Substitutions in a minibinder against a Hexamita inflata DUF1810 protein

The target is a DUF1810 domain-containing protein from Hexamita inflata, and the sequence used here may be a single domain of it.

Target sequence: MKCFNKTKQVDKYNLNRFIEVQNNIYKDVVSELKVGQKESHWIWFIFPQLKDLGFSGNAKYFGIQNLEEASQYLQNEVLNQRLRECIQLVIDIQDKSISYIFNGQTDAYKFQSCLTLFKAATNEKEIFIQALKKYYNGEEDNNTLDIINQVK

Its site is a surface of helices and loops, which a 92-residue minibinder meets mainly with its second and third helices.

Starting binder sequence: GGKKILKDYKKDRKEQIKEMEKALPDKEAFIKAMMKAPKKTAKYRDKVEAEGDPELEKEFQEIHKEHKKNMNKVMDEYEIISAALSLLELSQ

Backbone model:
Amino acid sequence: MKCFNKTKQVDKYNLNRFIEVQNNIYKDVVSELKVGQKESHWIWFIFPQLKDLGFSGNAKYFGIQNLEEASQYLQNEVLNQRLRECIQLVIDIQDKSISYIFNGQTDAYKFQSCLTLFKAATNEKEIFIQALKKYYNGEEDNNTLDIINQVK
Amino acid sequence: GGKKILKDYKKDRKEQIKEMEKALPDKEAFIKAMMKAPKKTAKYRDKVEAEGDPELEKEFQEIHKEHKKNMNKVMDEYEIISAALSLLELSQ
Repeated sequence: MKCFNKTKQVDKYNLNRFIEVQNNIYKDVVSELKVGQKESHWIWFIFPQLKDLGFSGNAKYFGIQNLEEASQYLQNEVLNQRLRECIQLVIDIQDKSISYIFNGQTDAYKFQSCLTLFKAATNEKEIFIQALKKYYNGEEDNNTLDIINQVK
Repeated sequence: GGKKILKDYKKDRKEQIKEMEKALPDKEAFIKAMMKAPKKTAKYRDKVEAEGDPELEKEFQEIHKEHKKNMNKVMDEYEIISAALSLLELSQ
């Protein structure tokens, strides 16, 4: 008999839900961002926000529960790499407003919320700060900050 | 050949959309139907890439563009319906 405890970290948040949906659409996401405008509906899968900020089925199912889940998201090598790649692609777009890039203000707000959340979840903050400076005058999403700071 | 890859892809994507439409307004069933795509999409893209045929790739992209349009429509319906149900629950 082996003394083998469950020392491996369990995917408490089912982060695999993001991997599965992203695997199907990721080439589309990259292609659309390189063109400079989002064409299909993928905001929840690529730039998730806190679950409590949304009401729709996708906003709830792909919503990030709390700061711990956001931290675990960034500890997943594939998810971290994809998130940072997509943010960099948005930063690289020239001469377009964030509302144009995300084909509407609703998704532009979700991107700001996503940036705010993940900036708070890591010490490697530079790319999130850069995107907030370029498109939001350095302003974070106060609704996100209010939720994550309530656990002080 | 390549033509069969495209025909099968188109058929499988139409089935996915139909299953998603039938699942409304059931949130769990909708997500399950939507998530079927990961396995099928990787398979067809890999097969198209392995052919190395630019015209096949172009035809694949045209079919895929139509699929994205259909997916956007059913996703819009789901988002509207599920949000309305959530707001109704809050009003109770």

On the target's helices, the site offers nonpolar and aromatic side chains (Val21, Ile25, Trp44, Phe45, Tyr61, Phe62), polar and charged ones (Asn24, Lys27, Asp28, Glu32, Asn58), and Gly57. Its loops add Glu39, Ser40, His41, Phe55 and Ser56. All structures and binding effects described here are predicted by computation, and none is measured. Each variant is made from the best design so far, called the template, and is compared with it.

1. M35L with Y44A is predicted to bind better than the starting design. Both positions lie on binder helix 2. Met35 rests against target Arg17 and Val21, whereas Leu35 keeps Val21 and meets Glu20 in place of Arg17. Binder position 44 has no lasting contact with the target as either tyrosine or alanine. The branched, less flexible leucine may suit this surface, but the substitutions arrive together and neither can take the credit. Both are carried into the new template.

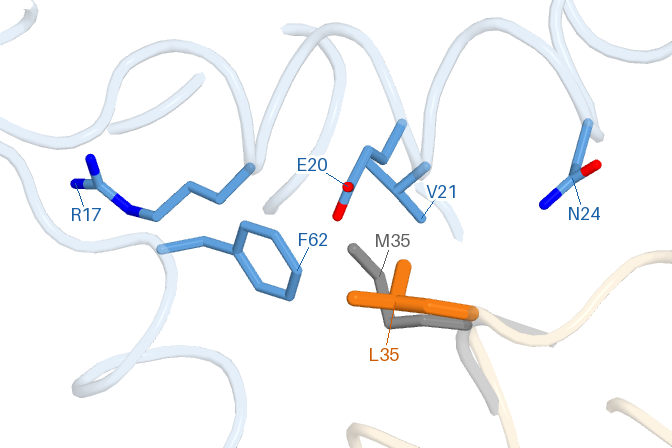
Binder substitution M35L near target Arg17, Glu20, Val21, Asn24 and Phe62, with the old side chain in gray, the new one in orange and target residues in blue. Throughout, dashed lines are the polar contacts of just the one model drawn; the description keeps to bonds found in a majority of the models.

2. With E79S, computed binding goes down sharply. Glu79, on binder helix 3, lies against target Trp44, Ser56 and Asn58 and forms hydrogen bonds with Ser56 and Asn58. The serine variant cannot be placed reliably on the target, so its contacts are unknown. Serine is probably too short to supply either the packing of glutamate's carbon chain or the hydrogen bonds at its tip. The template keeps Glu79.

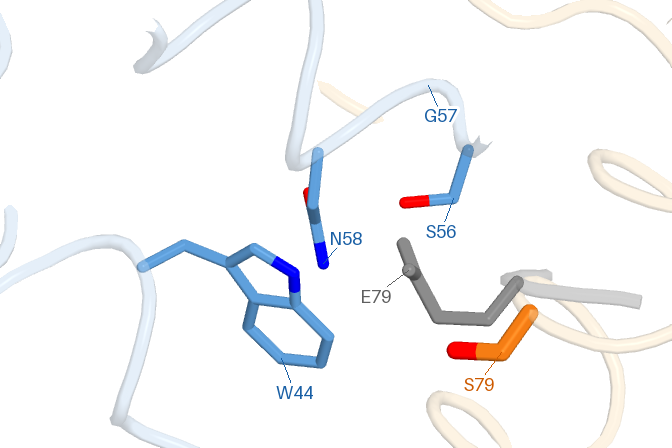
Binder substitution E79S with target Trp44, Ser56, Gly57 and Asn58.

3. M34P is predicted to be strongly deleterious. Met34 reaches from binder helix 2 to the rings of target Phe45 and Phe62, while proline holds no stable contact there. On helix 3, binder Asn72 also loses touch with target Ser40. The likely cost is twofold: a flexible hydrophobic side chain leaves an aromatic patch, and proline, which lacks a backbone amide hydrogen, can distort the helix. Met34 stays.

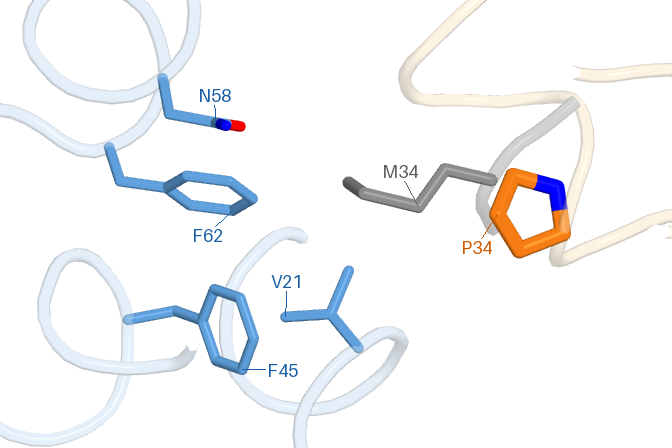
Binder substitution M34P with target Val21, Phe45, Asn58 and Phe62.

4. The variant combining I31R and Y78K is predicted to bind far worse. In the template, binder Ile31 on helix 2 leans on target Tyr61, and binder Tyr78 on helix 3 covers target Gly57 and Asn58. No dependable bound arrangement emerges for the variant. Long, positively charged side chains may be costly to shield from water against this uncharged patch, although the share of each substitution is unknown. Neither is kept.

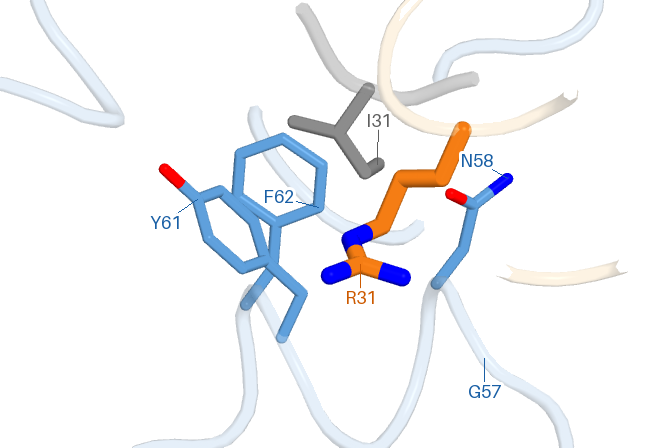
Binder substitution I31R with target Gly57, Asn58, Tyr61 and Phe62.

5. Computed binding goes up with P38F. In the current template, Pro38 on binder helix 2 makes no persistent target contact, whereas Phe38 settles against target Val21, Ile25 and Phe45. Its neighbours adjust: binder Ile31 and Met34 gain target Asn58, and binder Lys39 gains target Asn24. Meanwhile, binder Met34, Leu35 and Arg45 give up packing against target Phe62, Glu20 and Lys27, respectively. The ring plausibly covers a hydrophobic patch that proline leaves unused, and removing proline may also steady the helix. This variant becomes the template.

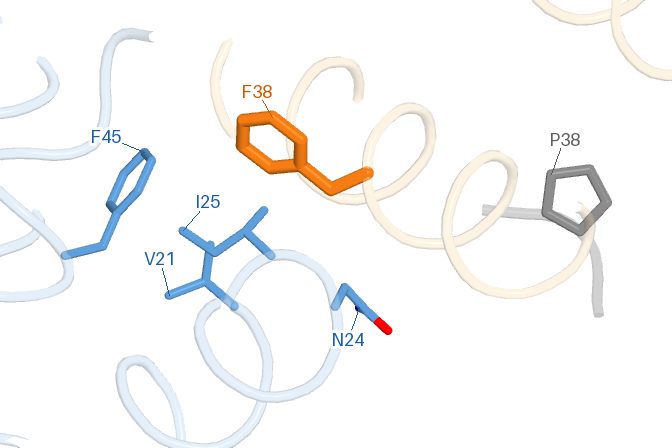
Binder substitution P38F, with the old binder laid onto the new pose, beside target Val21, Asn24, Ile25 and Phe45.

6. Together, A42M and N72H are predicted to be highly deleterious. On binder helix 2, Met42 keeps alanine's contact with target Asn24 and extends to Lys27. On helix 3, binder Asn72 hydrogen-bonds to the backbone of target Glu39 and His41. The histidine replacing it sits against target Ser40 and His41 but retains only the bond to His41. Binder Ile31 and Met34 also part from target Asn58, and binder His64 loses its packing against target Asp28. A poorer fit to the loop backbone is a plausible cause, though this variant does not separate the substitutions. The template is unchanged.

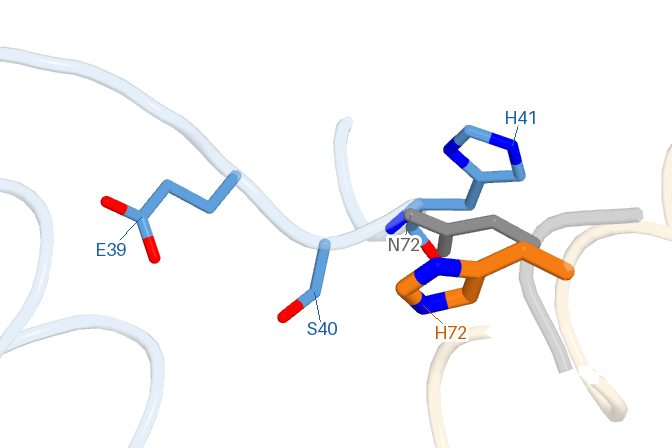
Binder substitution N72H with target Glu39, Ser40 and His41.

7. L35M with A44Y, which restores the starting residues at both positions, leaves computed binding about the same. Binder Met35 touches target Glu20 as well as Val21, the partner of leucine, and binder position 44 again has no regular partner. The predicted advantage from variant 1 is therefore not evident once the binder has Phe38, and the contacts do not show why. The template retains Leu35 and Ala44.

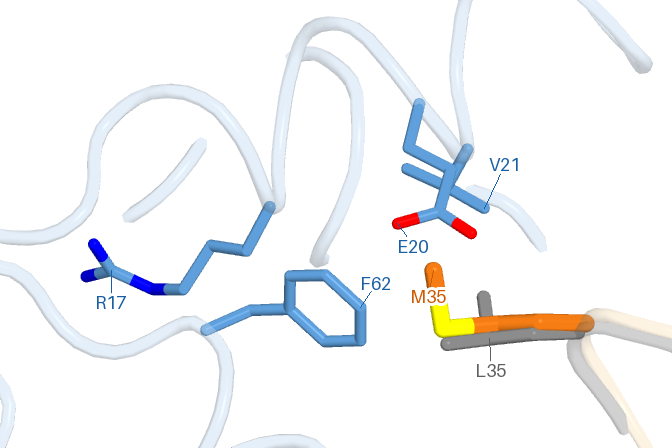
Binder substitution L35M with target Arg17, Glu20, Val21 and Phe62.

8. For I31F with Y78L, computed binding goes down steeply. Binder Phe31 keeps isoleucine's contacts with target Asn58 and Tyr61 and adds Gly57, while binder Leu78 loses the contact that tyrosine makes with that glycine. Binder Leu35 gains target Glu20, and binder Met34 loses target Asn58. Glycine leaves the backbone exposed, and a flat ring at binder position 78 may cover it better than a branched chain does. Crowding by the larger Phe31 is also possible. Both substitutions are dropped.

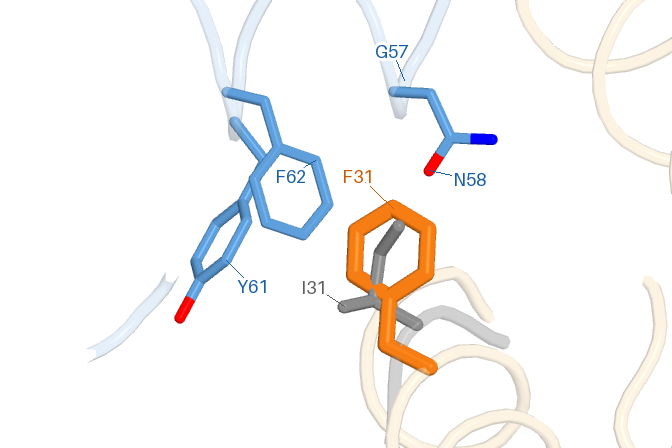
Binder substitution I31F with target Gly57, Asn58, Tyr61 and Phe62.

9. The binder substitutions R13S and E28D are predicted to be neutral as a pair. Position 13 on helix 1 and position 28 on helix 2 have no sustained target contact before or after the change. The hydrogen bond from binder Arg13 to target Asn24, seen in the starting design, is already absent from this template. Binder Ile31 and Lys39 let go of target Asn58 and Asn24, respectively, at no apparent cost. The template stands.

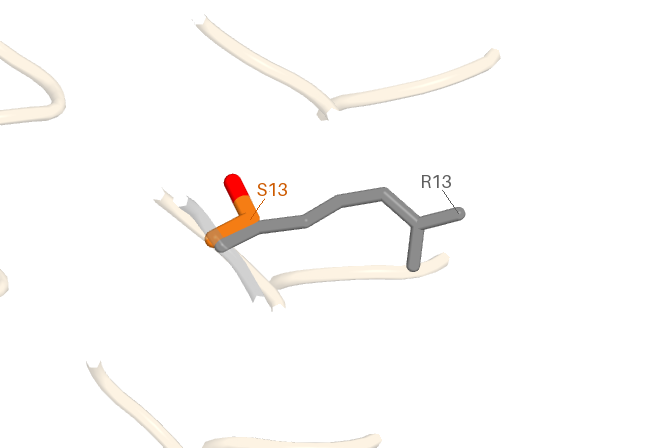
Binder substitution R13S, with no target residue close enough to be drawn.

10. A42E makes essentially no difference to computed binding. Binder Glu42 preserves alanine's contact with target Asn24 and adds a salt bridge to target Lys27. That lysine already pairs with binder Glu49, and the extra attraction may only repay the cost of ordering and partly desolvating the glutamate. Ala42 remains in the template.

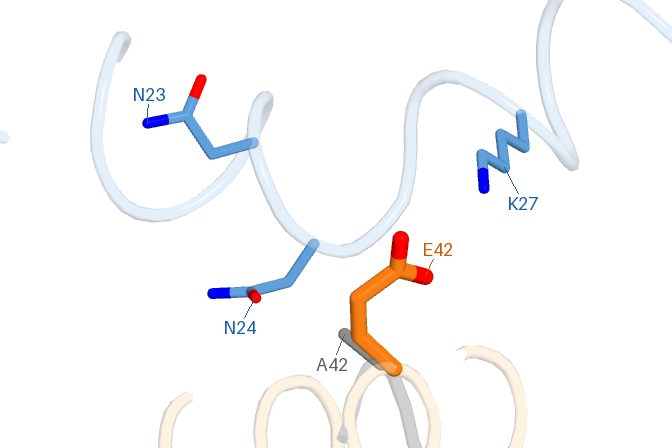
Binder substitution A42E with target Asn23, Asn24 and Lys27.

11. A variant carrying I31Y and E79L is predicted to bind worse. Binder Tyr31 keeps target Tyr61, leaves Asn58, reaches Val21 and Phe62, and hydrogen-bonds to Glu20. Binder Leu79 still lies against target Trp44, Ser56 and Asn58, but its side chain cannot form glutamate's hydrogen bonds. Elsewhere, binder Leu35 gains target Glu20, binder Met34 loses target Asn58, and binder Met75 loses target Trp44 and Phe45. Read alongside variant 2, this suggests that binder position 79 needs both reach and a polar tip, though I31Y may add to the loss or soften it. Neither substitution is adopted.

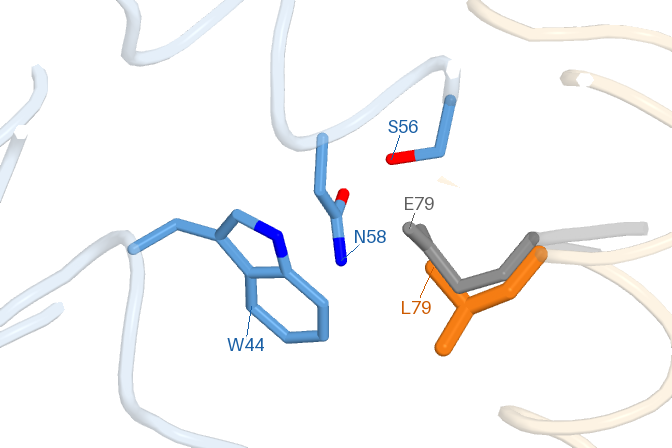
Binder substitution E79L with target Trp44, Ser56 and Asn58.

12. Y78F is predicted to bind about as well as the template. Binder Phe78 lies over target Gly57 as tyrosine does, although binder Ile31 slips away from target Asn58. The hydroxyl appears dispensable, which fits the idea from variants 4 and 8 that the ring is the useful part. The template keeps Tyr78.

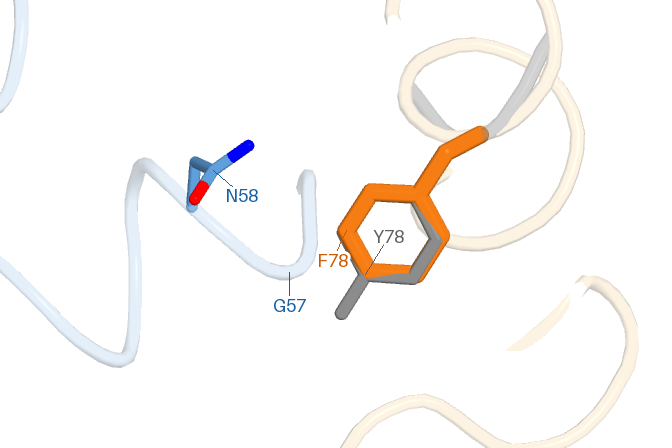
Binder substitution Y78F with target Gly57 and Asn58.

13. Computed binding goes down by a large margin with M34N and A42P. Binder Met34 sits against target Phe45 and Asn58, but asparagine only grazes Phe45. Binder Ala42 rests on target Asn24, whereas proline merely brushes Asn23 and Asn24. Binder Phe38 trades target Phe45 for Asn24, and binder Ile31 and Lys39 lose target Asn58 and Asn24, respectively. New contacts from binder Leu35 to target Tyr61 and from binder Arg45 to target Lys27 evidently do not compensate. Uncovering target Phe45 and placing proline in binder helix 2 could each contribute. The variant is set aside.

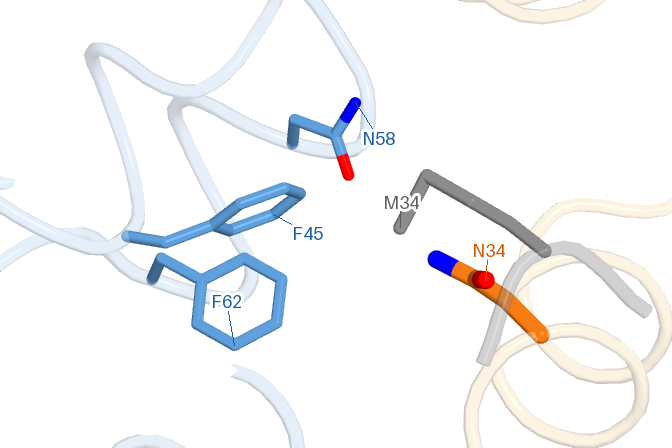
Binder substitution M34N with target Phe45, Asn58 and Phe62.

14. R13S paired with T41A is predicted to be neutral. Neither binder position, on helix 1 and helix 2 respectively, engages the target consistently in the template or the variant, which probably explains the tolerance. Binder Arg45 picks up a contact with target Lys27, while binder Ser86 loses its packing against target Phe55. Neither substitution is carried forward.

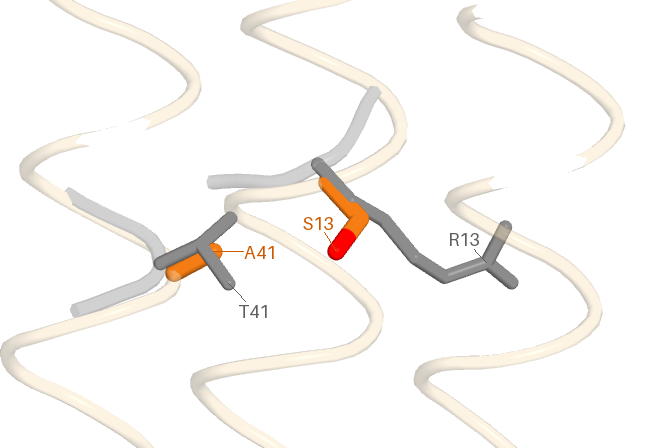
Binder substitutions R13S and T41A, with no target residue near enough to be drawn.

15. N72H on its own is predicted to be deleterious. Binder His72 touches target Ser40 and His41 but lacks asparagine's hydrogen bonds to the backbone of target Glu39 and His41. Binder Asp76 loses its packing against target His41, and binder Ile31 and Met34 lose target Asn58. Asparagine's compact amide can both donate and accept hydrogen bonds, and it seems to match this loop better than the bulkier ring. The larger drop in variant 6 suggests that A42M adds a cost, at least alongside His72. Asn72 stays.

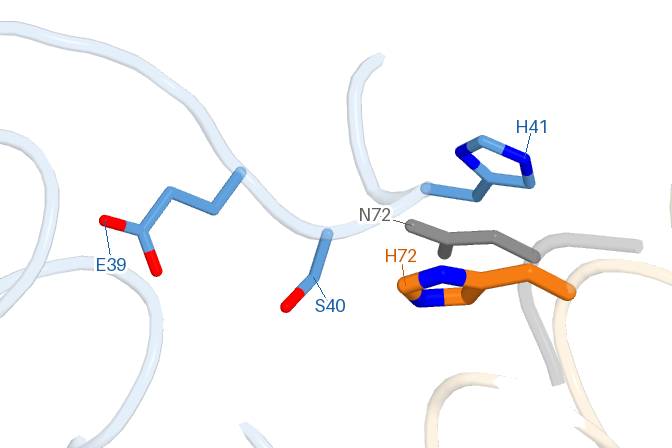
Binder substitution N72H beside target Glu39, Ser40 and His41.

The best design overall is variant 5, which carries M35L, P38F and Y44A. It is predicted to bind far better than the starting design, and its interface is modelled with confidence.

Final binder sequence: GGKKILKDYKKDRKEQIKEMEKALPDKEAFIKAMLKAFKKTAKARDKVEAEGDPELEKEFQEIHKEHKKNMNKVMDEYEIISAALSLLELSQ

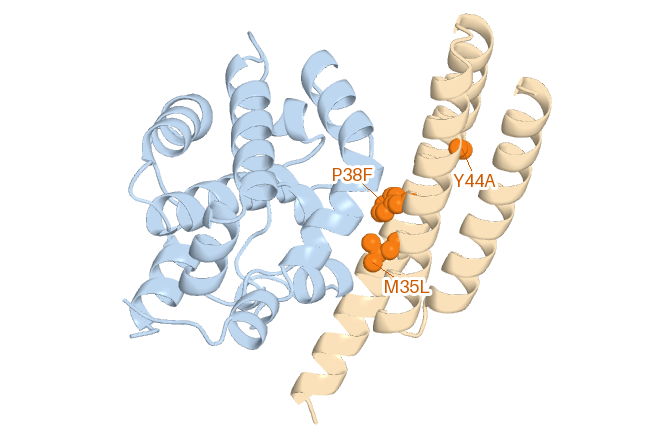
The whole final complex, with the target in pale blue, the binder in pale orange and the side chains that differ from the start as orange spheres.

On binder helix 2, the predictions favor hydrophobic side chains: phenylalanine at 38 against target Val21, Ile25 and Phe45, and methionine at 34 beside that same Phe45. Isoleucine remains the preferred residue at binder position 31, although its replacements appear only in pairs, and leucine or methionine serves at 35. On helix 3, they favor well-fitted polar groups, with binder Asn72 bonding to the backbone of target Glu39 and His41, and binder Glu79 bonding to target Ser56 and Asn58. Either tyrosine or phenylalanine at binder position 78 suits target Gly57.

The modelled interface also includes contacts that no variant tests. Binder Arg45, Glu49 and Lys68 form salt bridges, binder Met75 meets target Trp44 and Phe45, and the end of helix 3 lies along target Phe55. The changes tried at binder positions 13, 28 and 41, and an added salt bridge from 42, bring no predicted gain. The predictions argue against proline in the contact face of helix 2, short or polar residues at 34, histidine at 72 and loss of glutamate's hydrogen bonds at 79. On the evidence of paired substitutions only, they also disfavor positive charges at 31 and 78 and removal of the ring at 78.